Shaping a minibinder for an NPH3 domain

A lone phenylalanine is the only aromatic residue in the site we are looking at. Around it lie helices and a loop, a mix of hydrophobic, polar and charged side chains on an NPH3 domain-containing protein from flowering plants (Mesangiospermae). Every structure here is computed, and every verdict on binding comes from a prediction of the interface, not a measurement.

The target sequence is: KKMEPRQEHEKRVVLETIVSLLPREKNTMSVSFLSMLLRAAIYLDTSLACRLDLETRMAAQLGQAVLDDLLIPSSSPEGAGTAYDVDAVQRILAGYLENEGEATRLDYNTDDDFASAASPPNDVGPVGKLMESYLAEISSDVNLPVDKFTGLAELIPERARFNEDGMYRAIDIYLKVRSLNSIFIRLLVVYKCSNVMDGLGRRIRRWARARGRRCAA

Our starting minibinder, 94 residues long, is: SDPERFFKALEKAADPSSHKAPDPEAIARRLVLQFVKKYKKHKSHRDHGDHGDHGDHDDDDDDEEFRRFGEAMILRVFDLGLDYIDDLDEKRRR

Mutations are always in the binder, and each design is compared with the current lead, initially this starting sequence.

We begin with leucine in place of Arg67, on the binder's third helix. The starting design has no reliable docked position, so the arginine has no known partners. The mutation is predicted to be harmful. The variant also fails to settle, leaving no contacts to explain why.

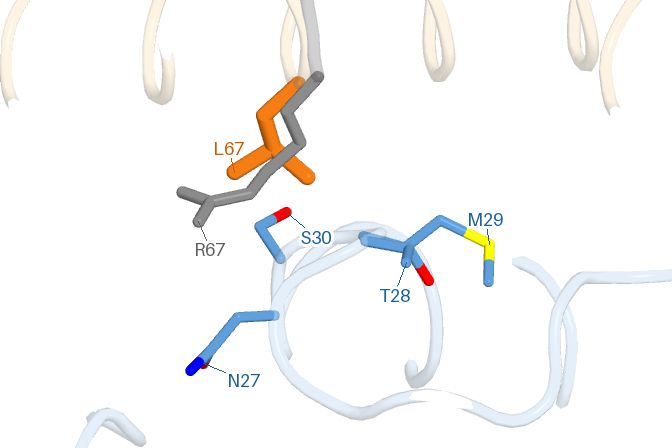
Leucine in place of Arg67 near target Asn27, Thr28, Met29 and Ser30, with the old side chain gray, the new one orange and the target blue. Dashes in these pictures mark polar contacts in a single prediction; the text goes by what most predictions agree on, which may be fewer bonds.

On the same helix comes serine in place of Asp89, again with no contacts to go on. Predicted affinity increases, and this becomes the current lead. The binder now docks with confidence, Ser89 resting against target Gln7. Removing a negative charge near the target's Glu4 and Glu10 may relieve repulsion.

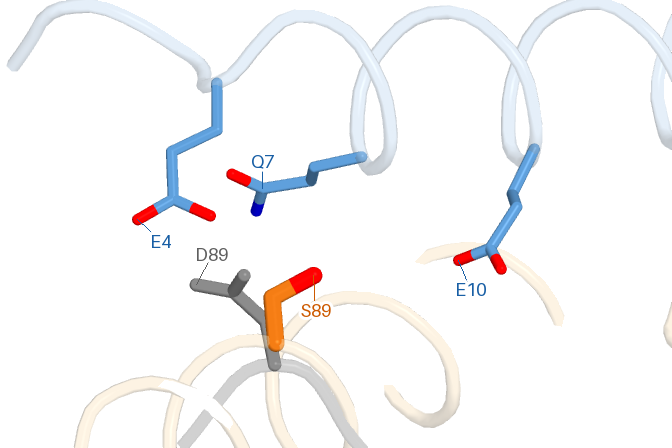
Serine in place of Asp89, with target Glu4, Gln7 and Glu10.

On the second helix, we try aspartate in place of Val32, which touches target Ile18 and Leu21. This design ranks far worse and has no dependable pose. Burying a charge against hydrophobic side chains is probably too costly.

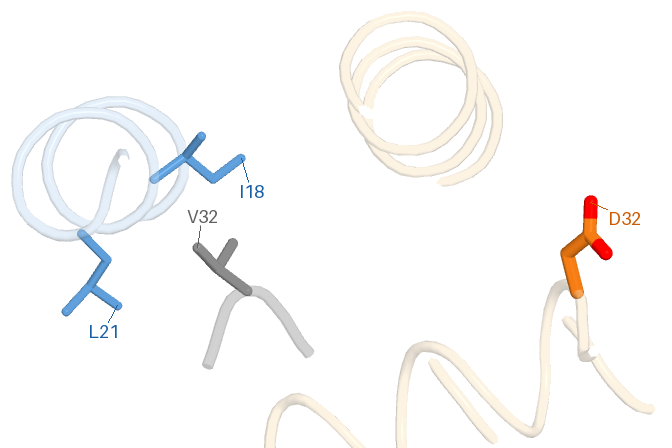
Aspartate in place of Val32, overlaid on the earlier pose, with target Ile18 and Leu21.

Next is phenylalanine in place of Tyr39, which leans on Thr28 in the target's loop. The mutation is predicted to be neutral and is not kept. The ring still meets Thr28, suggesting that the hydroxyl adds little here.

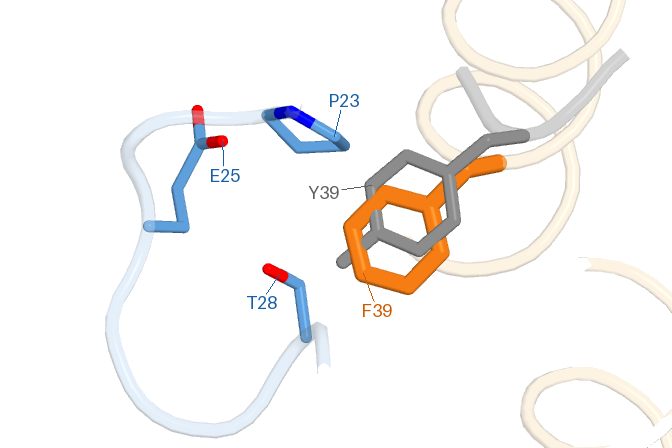
Phenylalanine in place of Tyr39, with target Pro23, Glu25 and Thr28.

Now consider methionine in place of Val32, the residue facing target Ile18 and Leu21. Predicted affinity increases sharply, giving us a new lead. Methionine keeps those partners and reaches target Leu22, so a longer, flexible hydrophobic chain seems to fill this patch better. Elsewhere, binder Tyr39 gains a hydrogen bond to target Thr28, and binder Arg67 meets target Ser30.

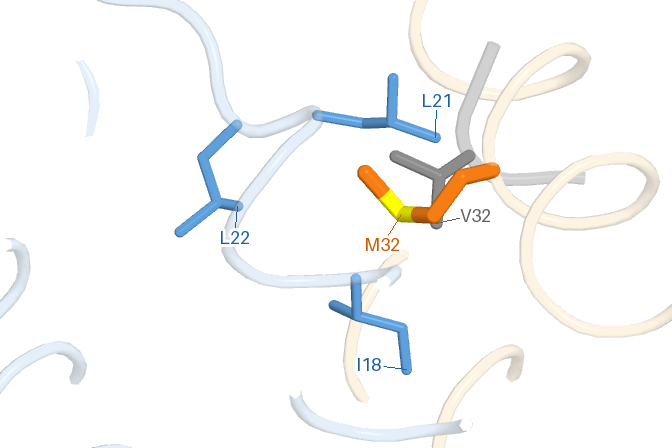
Methionine in place of Val32, with target Ile18, Leu21 and Leu22.

Back on the third helix, we put leucine in place of Phe78, which contacts target Leu15, Ile18 and Ala40. This is predicted to stabilize the complex, and we carry it forward. Leucine retains only Ile18, while binder Leu82 gains target Val14. Perhaps the smaller side chain lets the helix sit more comfortably.

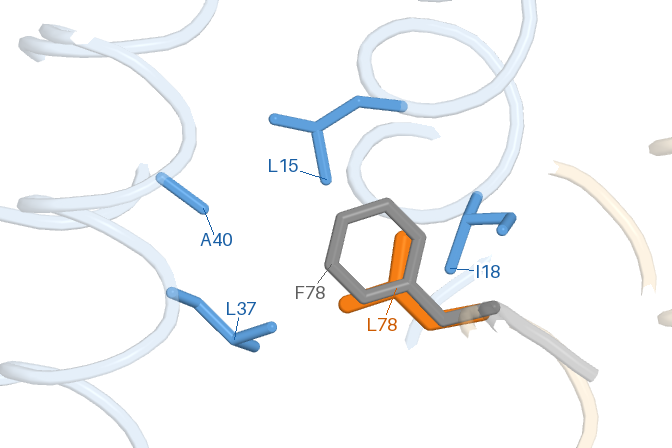
Leucine in place of Phe78, with target Leu15, Ile18, Leu37 and Ala40.

The next design combines phenylalanine in place of Tyr39, glutamine in place of Arg67 and methionine in place of Gly70. Tyr39 touches target Pro23 and hydrogen-bonds to Glu25 and Thr28. Arg67 bonds to the backbone of target Asn27 and lies against Met29 and Ser30, while Gly70 has no steady partner. The ranking hardly moves, and the lead stays. Phe39 touches target Pro23 and Glu25 without hydrogen bonds, Gln67 preserves the arginine's contacts, and Met70 reaches target Thr28. Gains and losses may cancel.

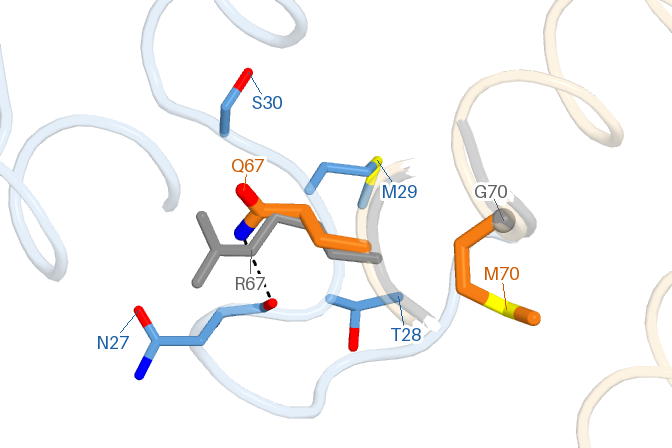
Glutamine in place of Arg67 and methionine in place of Gly70, with target Asn27, Thr28, Met29 and Ser30.

Then we have tryptophan in place of Phe35, which sits against target Pro23. It is predicted to be harmless, but is not adopted. The larger ring adds target Met29, while contacts at the start of the binder's second helix shift from Pro24 and Ala28 toward Glu25, apparently an even trade.

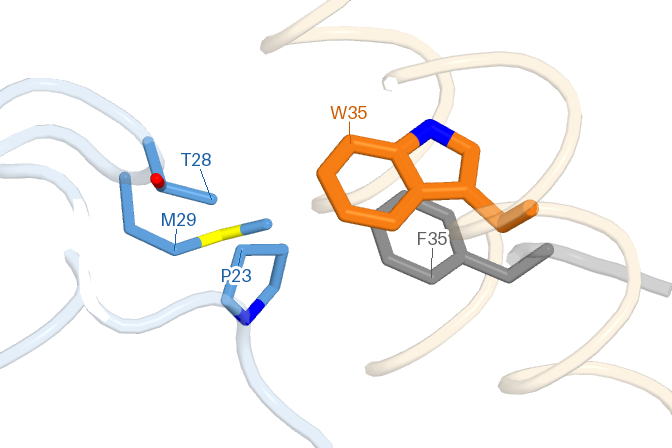
Tryptophan in place of Phe35, with target Pro23, Thr28 and Met29.

Now take glutamine in place of Pro24, serine in place of Ala28 and tyrosine in place of Leu75. The proline touches target Glu10 and Val13, the alanine Val14 and Thr17, and the leucine Phe33, our lone aromatic. Together they are predicted to be strongly deleterious, and the docking becomes uncertain. Each adds polarity at a nonpolar contact, a plausible cause, though we cannot single out one.

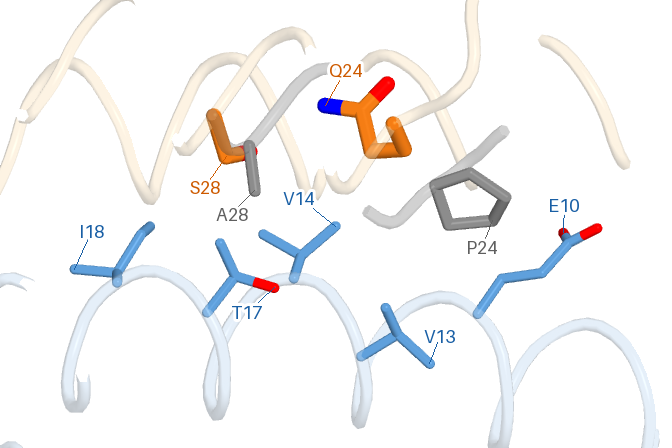
Serine in place of Ala28 and glutamine in place of Pro24, with target Glu10, Val13, Val14, Thr17 and Ile18.

Another combination puts aspartate in place of Glu71, aspartate in place of Leu82 and glutamate in place of Asp86. Glu71 hydrogen-bonds to target Ser30 and touches Phe33. Leu82 lies against target Lys11 and Val14, and Asp86 hydrogen-bonds to target Gln7 and forms a salt bridge with Lys11. Predicted affinity decreases steeply, with no trustworthy pose left. A new charge beside Val14 is a natural suspect, but the mutations are not separated.

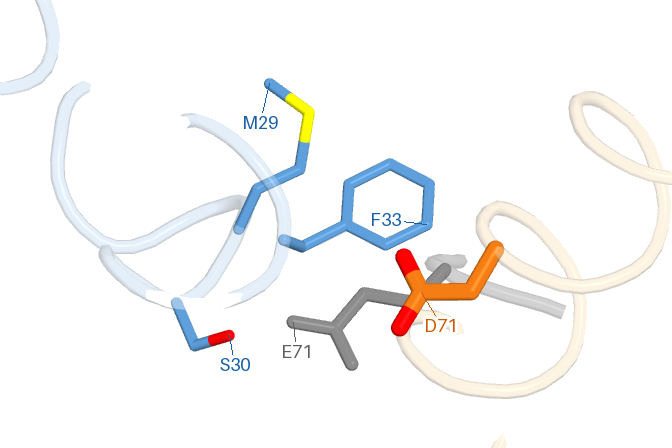
Aspartate in place of Glu71, overlaid on the earlier pose, with target Met29, Ser30 and Phe33.

Here is glutamine in place of Arg67 by itself, where the arginine meets target Asn27, Met29 and Ser30. The change is predicted to be neutral, so the lead stands. Glutamine keeps these contacts, including the backbone hydrogen bond, which suggests that the positive charge is dispensable.

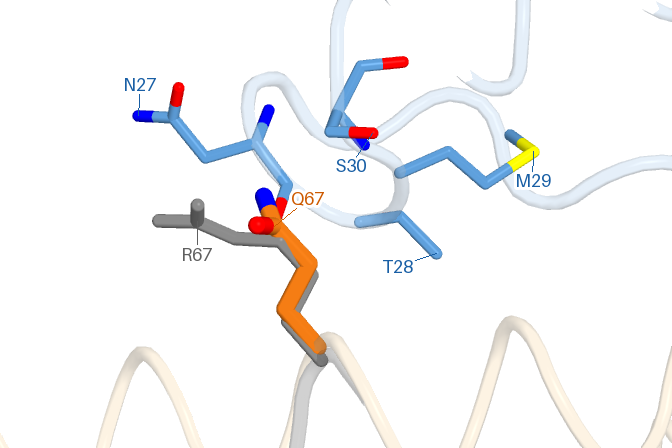
Glutamine in place of Arg67, with target Asn27, Thr28, Met29 and Ser30.

Near the binder's end, we try lysine in place of Arg92, which lies against target Arg6, despite their like charges, and forms a salt bridge with Glu10. This is predicted to destabilize the complex. Lysine loses the bridge and the packing but remains near Arg6, and contacts along the binder's second helix shift. Arginine's broad, flat tip probably suits this spot better.

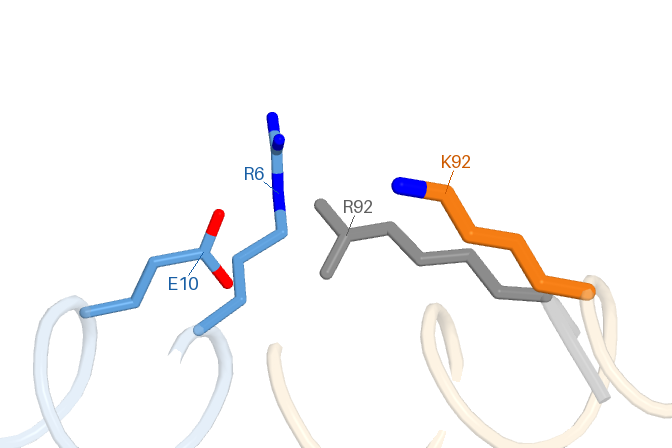
Lysine in place of Arg92, with target Arg6 and Glu10.

Next come histidine in place of Leu10, glutamine in place of Arg67 and aspartate in place of Glu71. Leu10, on the first helix, has no steady target contact, Arg67 meets the loop from Asn27 to Ser30, and Glu71 engages target Ser30 and Phe33. The design ranks better, and all three mutations enter the current lead. His10 stays off the interface. Gln67 now hydrogen-bonds to target Asn27 and Gln64, while Asp71 keeps the glutamate's contacts and also nestles against Ser30. The shorter pair may fit the loop more closely, but glutamine alone was neutral, and the credit belongs to the set.

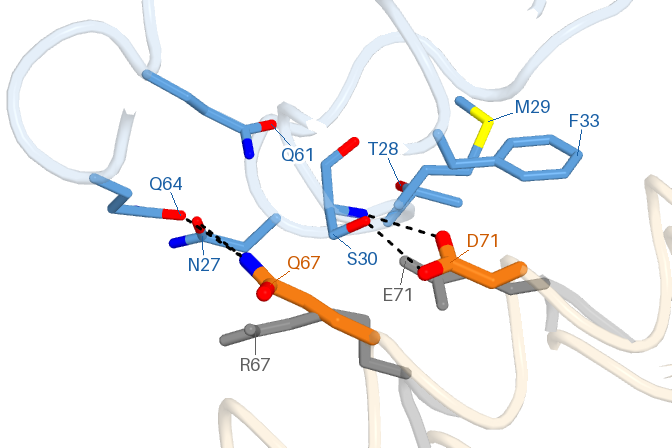
Glutamine in place of Arg67 and aspartate in place of Glu71, with target Asn27, Met29, Ser30, Phe33 and Gln64.

We move to isoleucine in place of Phe35, alanine in place of Asp62 and tryptophan in place of Ser89. Phe35 touches target Pro23, Asp62 has no steady partner, and Ser89 touches target Gln7. The combination is predicted to be harmful. Trp89 spreads over target Glu4, Arg6, Gln7 and Glu10, hydrogen-bonding to the last, and Ala62 remains uninvolved. But Ile35 loses Pro23, and binder Tyr39 loses its bond to target Thr28. Losses at the loop may outweigh the tryptophan's extra contacts.

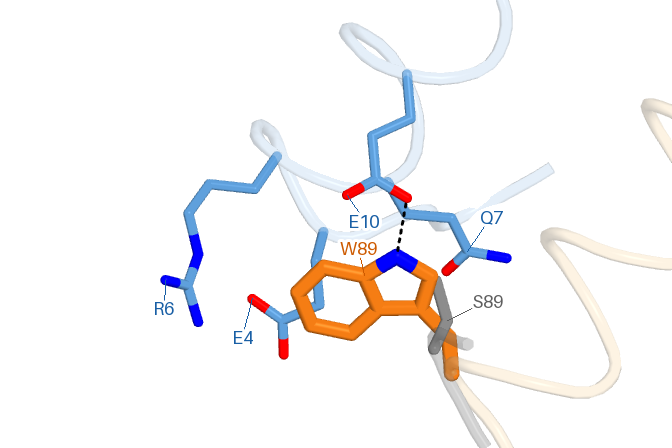
Tryptophan in place of Ser89, with target Glu4, Arg6, Gln7 and Glu10.

Then there is lysine in place of Arg93, which has no lasting contact with the target. Predicted affinity is essentially unchanged, and we leave it aside. Lysine only grazes target Glu4, consistent with a peripheral position.

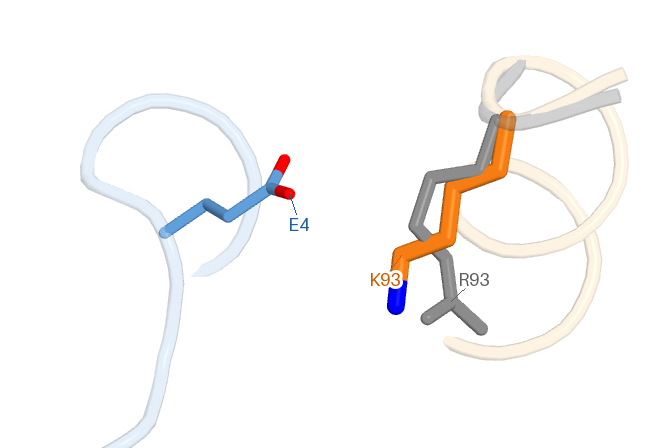
Lysine in place of Arg93, with target Glu4.

Consider leucine in place of Asp86, the partner of target Gln7 and Lys11. This design ranks far worse. Leucine merely brushes Gln7, and losing both the hydrogen bond and the salt bridge is the likely reason.

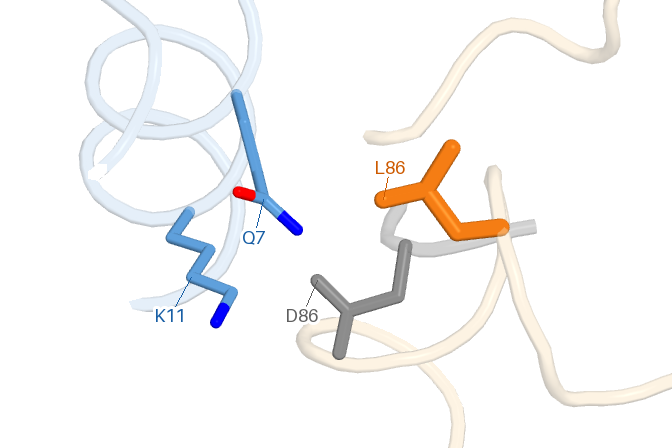
Leucine in place of Asp86, with target Gln7 and Lys11.

The best design overall therefore carries His10, Met32, Gln67, Asp71, Leu78 and Ser89. It ranks far better than the start and has a confidently predicted interface.

Its sequence is: SDPERFFKAHEKAADPSSHKAPDPEAIARRLMLQFVKKYKKHKSHRDHGDHGDHGDHDDDDDDEEFQRFGDAMILRVLDLGLDYIDDLSEKRRR

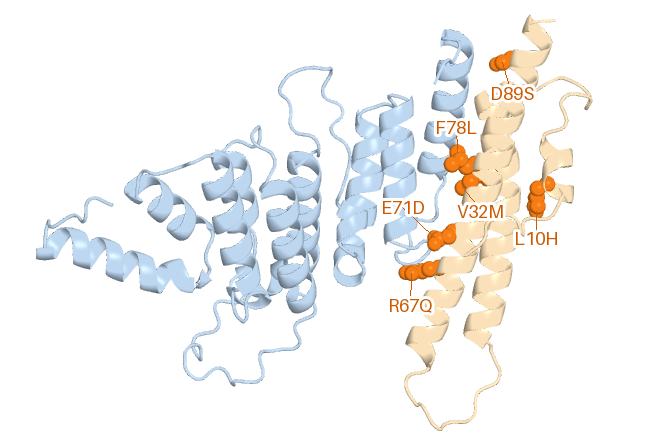
The final complex, with the target pale blue, the binder pale orange and side chains that differ from the start as orange spheres.

So what does this target want? The predictions favor a hydrophobic center, with binder Met32 across target Ile18, Leu21 and Leu22, leucine rather than phenylalanine at binder position 78, and binder Ile74 and Leu75 against target Phe33. At the target's loop, the favored design offers aromatic rings at positions 35 and 39, and hydrogen-bonding side chains at 67 and 71.

Along the target's first helix, the predictions favor Asp86 for target Gln7 and Lys11, Arg92 for target Glu10, and a small, uncharged Ser89. They argue against a charge at binder position 32, leucine at 86 and lysine at 92 and, less certainly because the mutations came in groups, against added polarity at 24, 28, 75 and 82. Extra contacts alone do not ensure higher predicted affinity.